The starting design is a nanobody that rests its third binding loop, CDR3, against Xenopus cystatin-A isoform X1. The structures here are computed, and every effect on binding is a prediction drawn from them rather than a measurement.

Target: MAPKKVGGLSEVREPTAEEQKLADQVKEDAVKKIGRNVSTFKVVQVSTQVVAGTNYFLKVKVACDEFIHIRIYKDLKGKVELSNVKDCQTKDSPLVHF

Starting nanobody: QVQLQESGGGLVQAGGSLRLSCAASGRSFSLLTMGWFRQAPGKEREFVAAVSRSGGSTYYADSVKGRFTISRDNAKNTVFLQMNSLKPEDTAVYYCAGSHMYDPDLEESDVDYWGKGTQVTVSS

Predicted complex (target, then binder):
């Protein structure tokens, strides 16, 4: 496990409607950052990390057999920000800290 | 899918300068975050510097800040590392790195494409 200055990630799980709502809030920013059009934007995996707020690590399906990983920060007041994007993931790419 | 080739390594006296280049093959260079890592004998490979896709944001390890400058030329599919005020501690194999990660604050596990490495030796 690479060293991390904050708590570890939860086990990967299936999304609820909550995570899809978070993804939808940052979709425009994420799509801009990957620099291409997407045909779908469906969260398929979730991992979380408790900080002062919550970091969400999401595997998002963006087309048939096309995936990205996104990191979203939700603060204690509920403000949601896109923190990072990793493009060119596959269905089998492990969802890990980034 | 992307191949990285370093050049510019060699032997240099302490206090000297050296410029590394990394040429990338493939059309996706402008979509990659690029960086440099290094590995001294018997040590773990460590982050040196990275630059965003556009060249607008750079990150440096504390040990090289103020001495090294990373830059890129997307028209030539090339990333550079200008190394000034070299110290014997900078002796290592330097690896060009490419990543699909948007944020240039890279860790080794974020790297998707590695170069073969070029030796830099700084004599005292």
């Amino acid at each position: 496990m690479a060293p991390k200055k904050v708590g570890g990630l939860s086990e990967v799980r299936e999304p609820t409607a909550e995570e899809q709502k978070l993804a939808d809030q940052v979709k425009e920013d994420a799509v801009k950052k990957i620099g291409r059009n997407v045909s779908t934007f469906k969260v398929v995996q979730v991992s979380t990390q408790v900080v002062a707020g919550t970091n969400y690590f999401l595997k998002v399906k963006v087309a048939c057999d096309e995936f990205i990983h996104i990191r979203i920060y939700k603060d204690l007041k509920g403000k949601v920000e896109l923190s990072n994007v990793k493009d060119c993931q596959t269905k089998d790419s492990p969802l890990v800290h980034f | 899918q992307v191949q990285l080739q370093e050049s510019g390594g060699g032997l240099v006296q302490a206090g000297g300068s050296l410029r590394l280049s990394c040429a990338a093959s493939g059309r996706s260079f402008s979509l990659l975050t690029m960086g440099w890592f290094r590995q001294a004998p018997g040590k773990e490979r460590e982050f040196v510097a990275a630059v965003s896709r556009s060249g607008g944001s750079t990150y440096y390890a504390d040990s090289v800040k103020g001495r090294f400058t990373i830059s890129r030329d997307n028209a030539k599919n090339t990333v550079f590392l200008q190394m000034n005020s070299l110290k014997p501690e900078d002796t290592a194999v330097y690896y060009c790195a490419g990543s699909h990660m948007y944020d240039p604050d890279l860790e080794e596990s974020d790297v998707d494409y590695w170069g073969k490495g070029t030796q830099v030796t700084v004599s005292s």

Numbering is sequential along each chain, with no antibody scheme. In CDR3, H100 and Y102 form backbone-to-backbone hydrogen bonds with target D87, in a loop, and V85, in the adjoining strand. M101 lies between them, and the backbones of D103 and D110 bond to target N84 and K86. From CDR2, R53 reaches the backbone of K33 in a target helix.

## Variant 1: M101D

For this binder, M101D is predicted to hinder binding. Methionine lies against target N84, K86 and F98, whereas with aspartate the model cannot place the binder reliably. A short, charged side chain probably replaces that greasy contact poorly, even beside a lysine. The starting design remains the current lead.

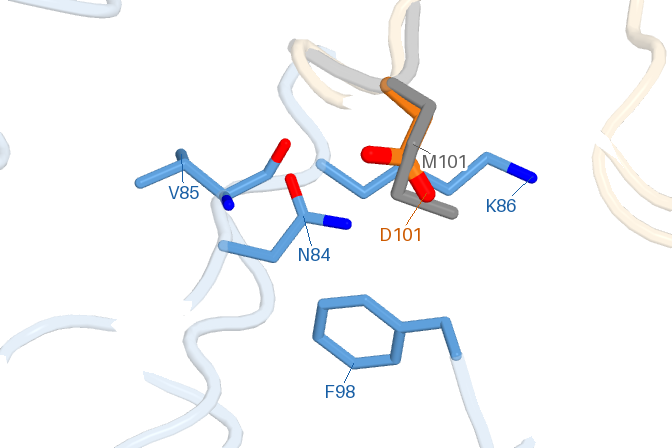
M101D overlaid on the earlier pose, with the old side chain gray, the new one orange, and target N84, V85, K86 and F98 blue. In every panel, a dashed line is a polar contact in that particular model; the text follows the consensus of the predictions, so the two can differ.

## Variant 2: H100Y/Y102I

Given H100Y/Y102I, the model expects improved binding. Both backbone bonds survive. Y100 adds target K86 to its contacts with D87 and C88, while I102 touches K33 and V85 as the tyrosine did. Binder L31 now meets target C88, R53 shifts its hydrogen bond from target K33 to I34, and D103 loses its bond to target N84.

The new side chains may fit better around the same backbone pairing, though neither can be credited alone. This becomes the current lead.

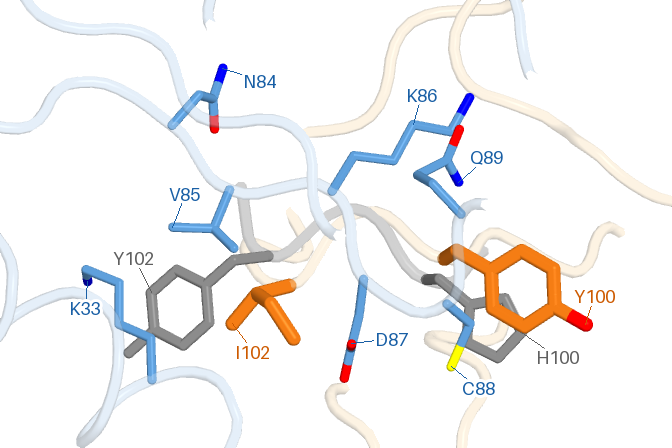
H100Y/Y102I beside target K33 and the stretch from N84 to Q89.

## Variant 3: R53S/I102V/D105N

With R53S/I102V/D105N, binding is expected to fall far below the current lead. In the lead, R53 bonds to the backbone of target I34 and forms a salt bridge with D87, despite the target's positive R36 nearby. Serine lacks that reach and charge, and valine trims the side chain facing target K33 and V85. Either could explain why no dependable pose emerges, while D105 has no steady contact to lose.

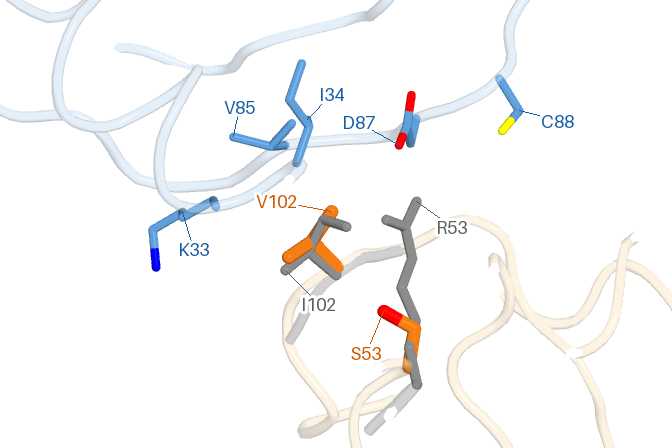
R53S and I102V with target K33, I34, V85, D87 and C88.

## Variant 4: Y100N/I102Q

Y100N/I102Q is predicted to hinder binding severely. Polar amides replace the ring against target K86, D87 and C88 and the hydrocarbon against K33 and V85, and the binder's placement becomes uncertain. Both new residues could in principle keep the backbone bonds, which suggests that side-chain packing matters too.

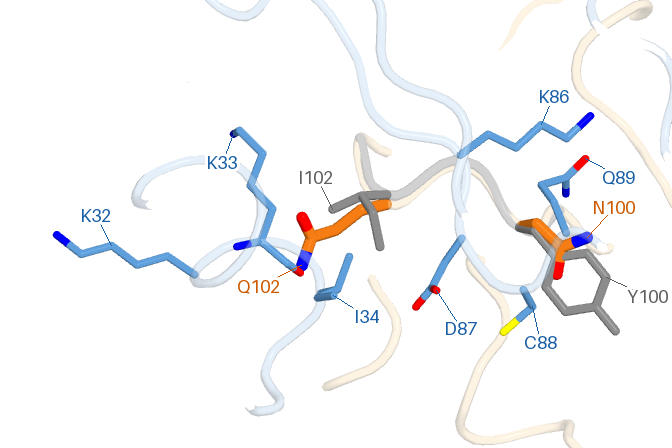
Y100N/I102Q overlaid on the earlier pose, near target K33, I34, K86, D87 and C88.

## Variant 5: I102M/D112W

Given I102M/D112W, the model expects greatly diminished binding. Flexible methionine replaces the branched side chain against target K33 and V85, and tryptophan removes D112's salt bridge with target K86. With no trustworthy structure for the variant and both edits made together, their effects cannot be separated.

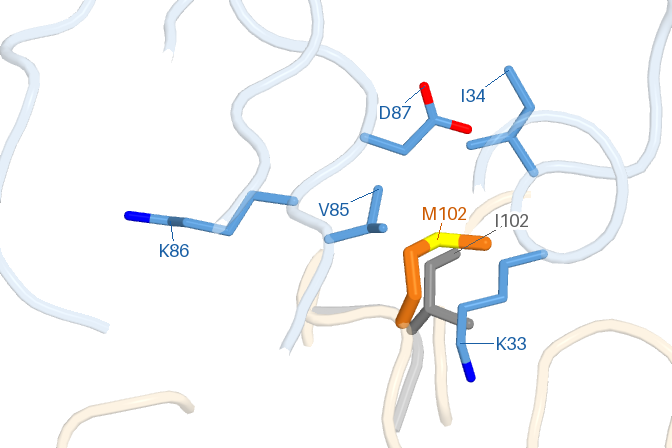
I102M among target K33, I34, V85, K86 and D87.

## Variant 6: R53N

With R53N alone, binding is expected to drop sharply relative to the current lead. The model no longer settles on a bound arrangement. Asparagine can form hydrogen bonds, but it is neutral and probably too short to link the target's I34 backbone with D87 as arginine does.

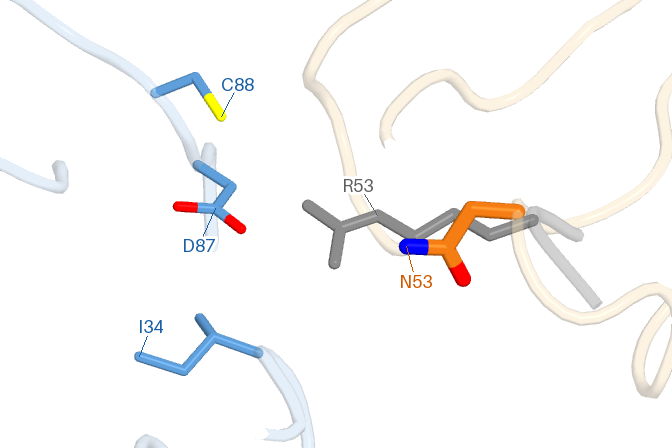
R53N near target I34, D87 and C88.

## Variant 7: R53K/Y100A/D105S

R53K/Y100A/D105S carries a large predicted cost to binding, and leaves the pose unresolved. Lysine keeps the charge that suits target D87 but lacks arginine's broad hydrogen-bonding head. Alanine strips away the ring lying against target K86, D87 and C88, so this variant cannot tell us whether lysine alone would serve. D105 has no regular partner in the lead.

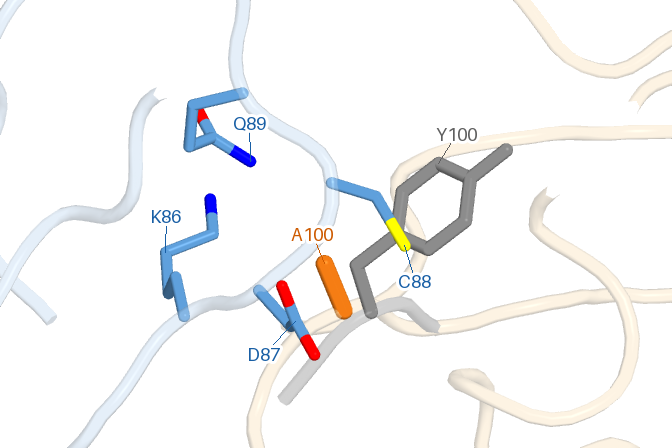
Y100A beside target K86, D87, C88 and Q89.

## Variant 8: E107Y

Given E107Y, the model expects essentially unaltered binding. Glutamate makes no lasting contact, whereas tyrosine touches target A2 and K4 and bonds to the A2 backbone. Meanwhile, binder I102 loses touch with target K33. The changes may cancel, or contacts with a chain end may be worth little. The edit is not kept.

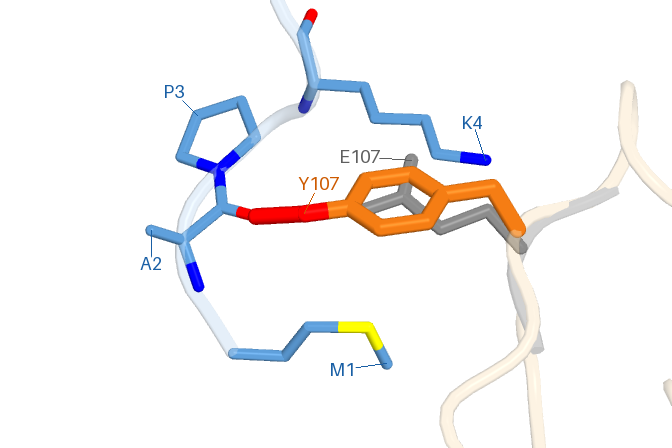
E107Y with target M1, A2, P3 and K4.

## Variant 9: D112E

With D112E, binding is expected to stay about level with the current lead. The longer acid gives up the salt bridge to target K86. Binder Y100 also loses its K86 contact, while M101 gains one with target V85. The bridge therefore looks dispensable, and the lead is unchanged.

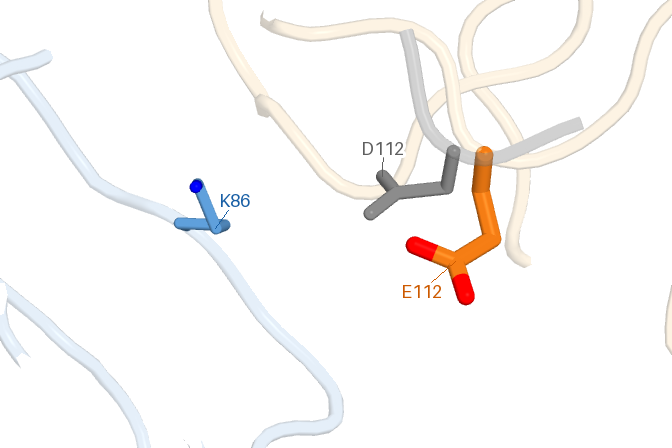
D112E and target K86.

## Variant 10: M101V/E107F/D110T

M101V/E107F/D110T is predicted to help binding. Valine keeps only target K86 among methionine's partners, while T110 settles against K86 and F98, which aspartate merely grazed. F107 finds no consistent partner. Binder I102 gains target I34 and D87, and D103 forms a salt bridge with target K33, although R53 and Y100 each shed some packing.

Smaller or uncharged side chains may let the loop seat better, but no single edit is isolated. All three pass into the current lead.

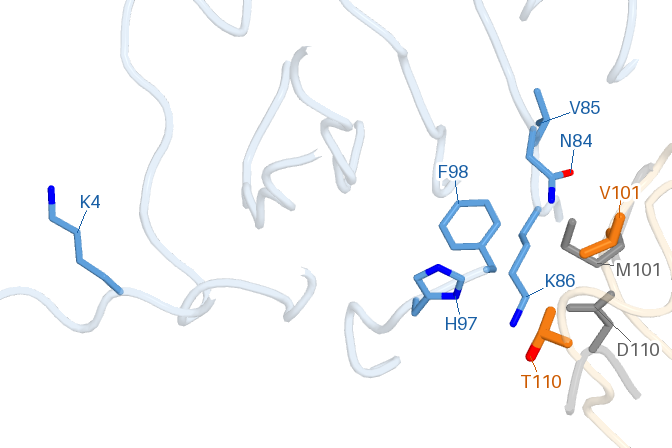
M101V and D110T near target N84, V85, K86, H97 and F98.

## Variant 11: Y100F/I102Y/D105R

Given Y100F/I102Y/D105R, the model expects much weaker binding and offers no reliable pose. Position 100 loses its hydroxyl, and position 105, which has no steady contact, reverses charge. Tyrosine may crowd the spot that I102 fills among target K33, I34, V85 and D87. The starting design accommodates Y102, however, so that explanation is tentative.

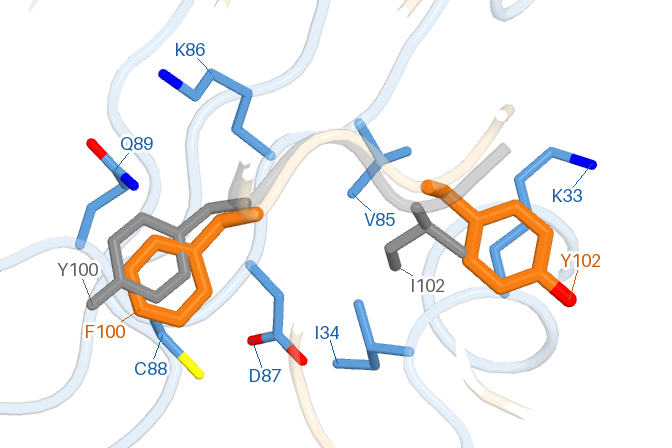
Y100F and I102Y with target K33, I34 and the stretch from V85 to Q89.

## Variant 12: R53Y/V101E/D112E

With R53Y/V101E/D112E, binding is expected to decrease steeply from the current lead, and the complex becomes ill defined. Tyrosine cannot reproduce R53's salt bridge with target D87, and glutamate puts an acid where valine leans on K86. Both echo earlier losses at these positions, making them likelier causes than D112E, which was about neutral in the previous lead.

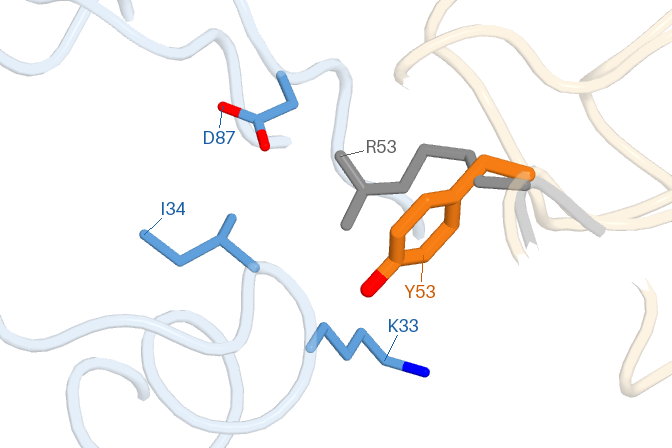
R53Y overlaid on the earlier pose, beside target K33, I34 and D87.

## Variant 13: S109D

For this binder, S109D is predicted to hinder binding. Serine hydrogen-bonds to target N84 and touches F98, and aspartate holds neither contact. Binder V101 and T110 also come away from target K86, suggesting that a larger, charged group here unsettles the neighboring loop.

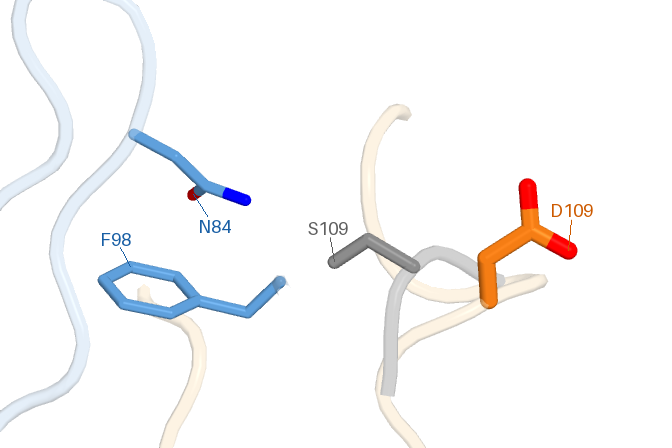
S109D with target N84 and F98.

## Variant 14: T110W

Given T110W, the model expects improved binding. Tryptophan keeps the contact with target K86 and trades F98 for V96. Its broad ring plausibly covers the valine and the lysine's hydrocarbon stem well. The gain comes despite the loss of binder D112's salt bridge to K86, another sign that this pairing is optional. T110W joins the current lead.

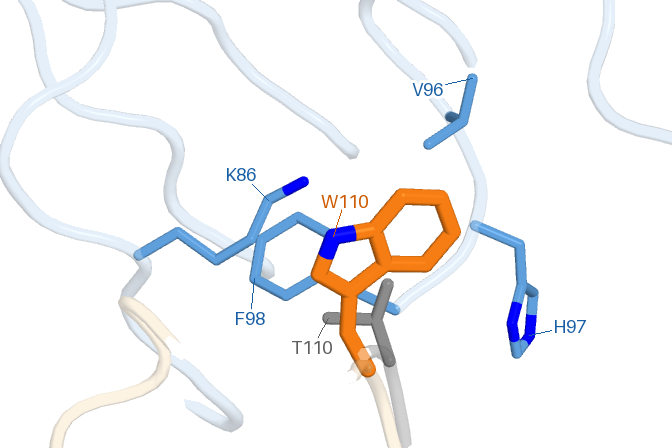
T110W beside target K86, V96, H97 and F98.

## Variant 15: R53F

With R53F, binding is expected to sink far below the current lead. Arginine here bonds to the backbones of target K33 and I34 and pairs with D87. Phenylalanine can do none of this, and the model finds no convincing placement. Bulk alone appears to be no substitute for those polar links.

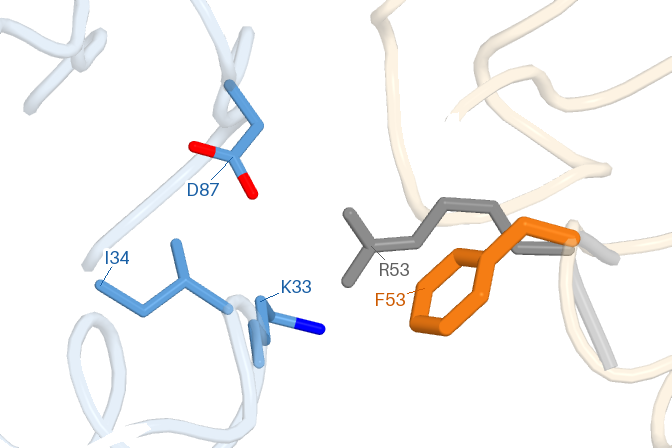
R53F overlaid on the earlier pose, near target K33, I34 and D87.

## Variant 16: Y100R

Y100R is predicted to hurt binding badly. Tyrosine rests on target C88 while its backbone bonds to D87, but arginine leaves the binder's position in doubt. Although a positive charge might seem attractive near D87, this site seems to prefer a ring to a long, flexible chain.

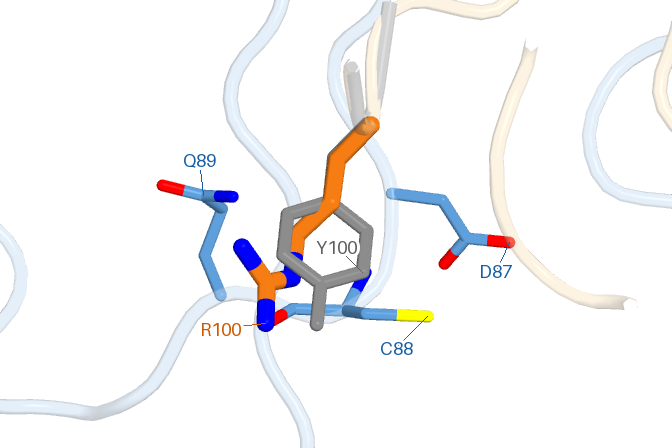
Y100R overlaid on the earlier pose, with target D87, C88 and Q89.

## Variant 17: V101I/D103Y

Given V101I/D103Y, the model expects greatly diminished binding. Isoleucine adds target N84 and F98 to valine's K86 contact, and Y103 lies against target K33 and N84. However, D103's salt bridge with K33 disappears, and binder I102 loses target I34. Those losses may outweigh the added packing, though neither edit is tested alone.

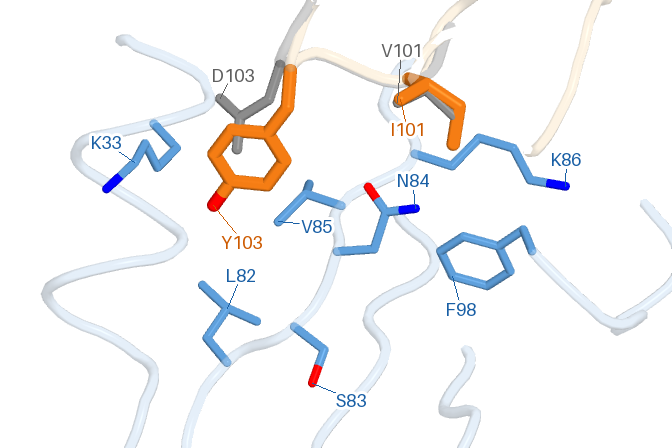
V101I/D103Y near target K33, N84, V85, K86 and F98.

## The resulting design

The best design is variant 14, which carries H100Y/M101V/Y102I/E107F/D110W relative to the start. Its predicted binding is far better than the starting design's, and its interface is modelled with confidence.

Final nanobody: QVQLQESGGGLVQAGGSLRLSCAASGRSFSLLTMGWFRQAPGKEREFVAAVSRSGGSTYYADSVKGRFTISRDNAKNTVFLQMNSLKPEDTAVYYCAGSYVIDPDLFESWVDYWGKGTQVTVSS

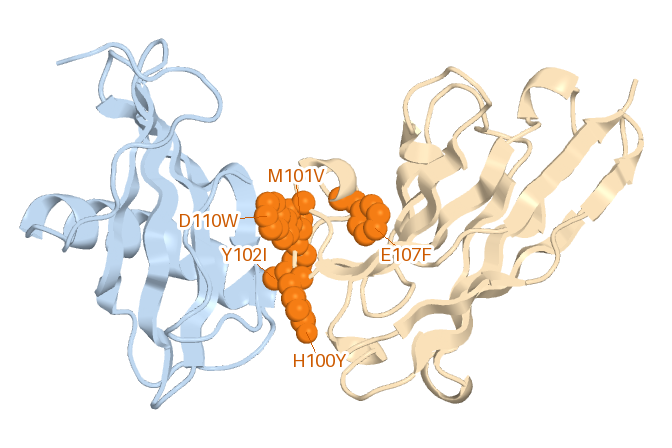
The final complex, with the target pale blue, the binder pale orange, and side chains that differ from the start as orange spheres.

## What this target wants

The predictions favor a CDR3 that pairs its backbone with target D87 and V85 through positions 100 and 102. The preferred combination puts tyrosine at 100 against target C88 and isoleucine at 102 between the helix and strand. Around target K86, they favor a hydrophobic residue such as valine at 101 and tryptophan at 110, which also reaches V96.

Among polar contacts, the clearest preference is arginine at binder position 53, linking the target's helix backbone to D87. Serine at 109 suits target N84, and aspartate at 103 probably earns its place by pairing with K33. Contacts from binder positions 107 and 112 appear to matter little.

The predictions argue against replacing R53, putting acids at 101 or 109, or giving up the ring at 100. Every move away from I102 also fares poorly, though always alongside other edits.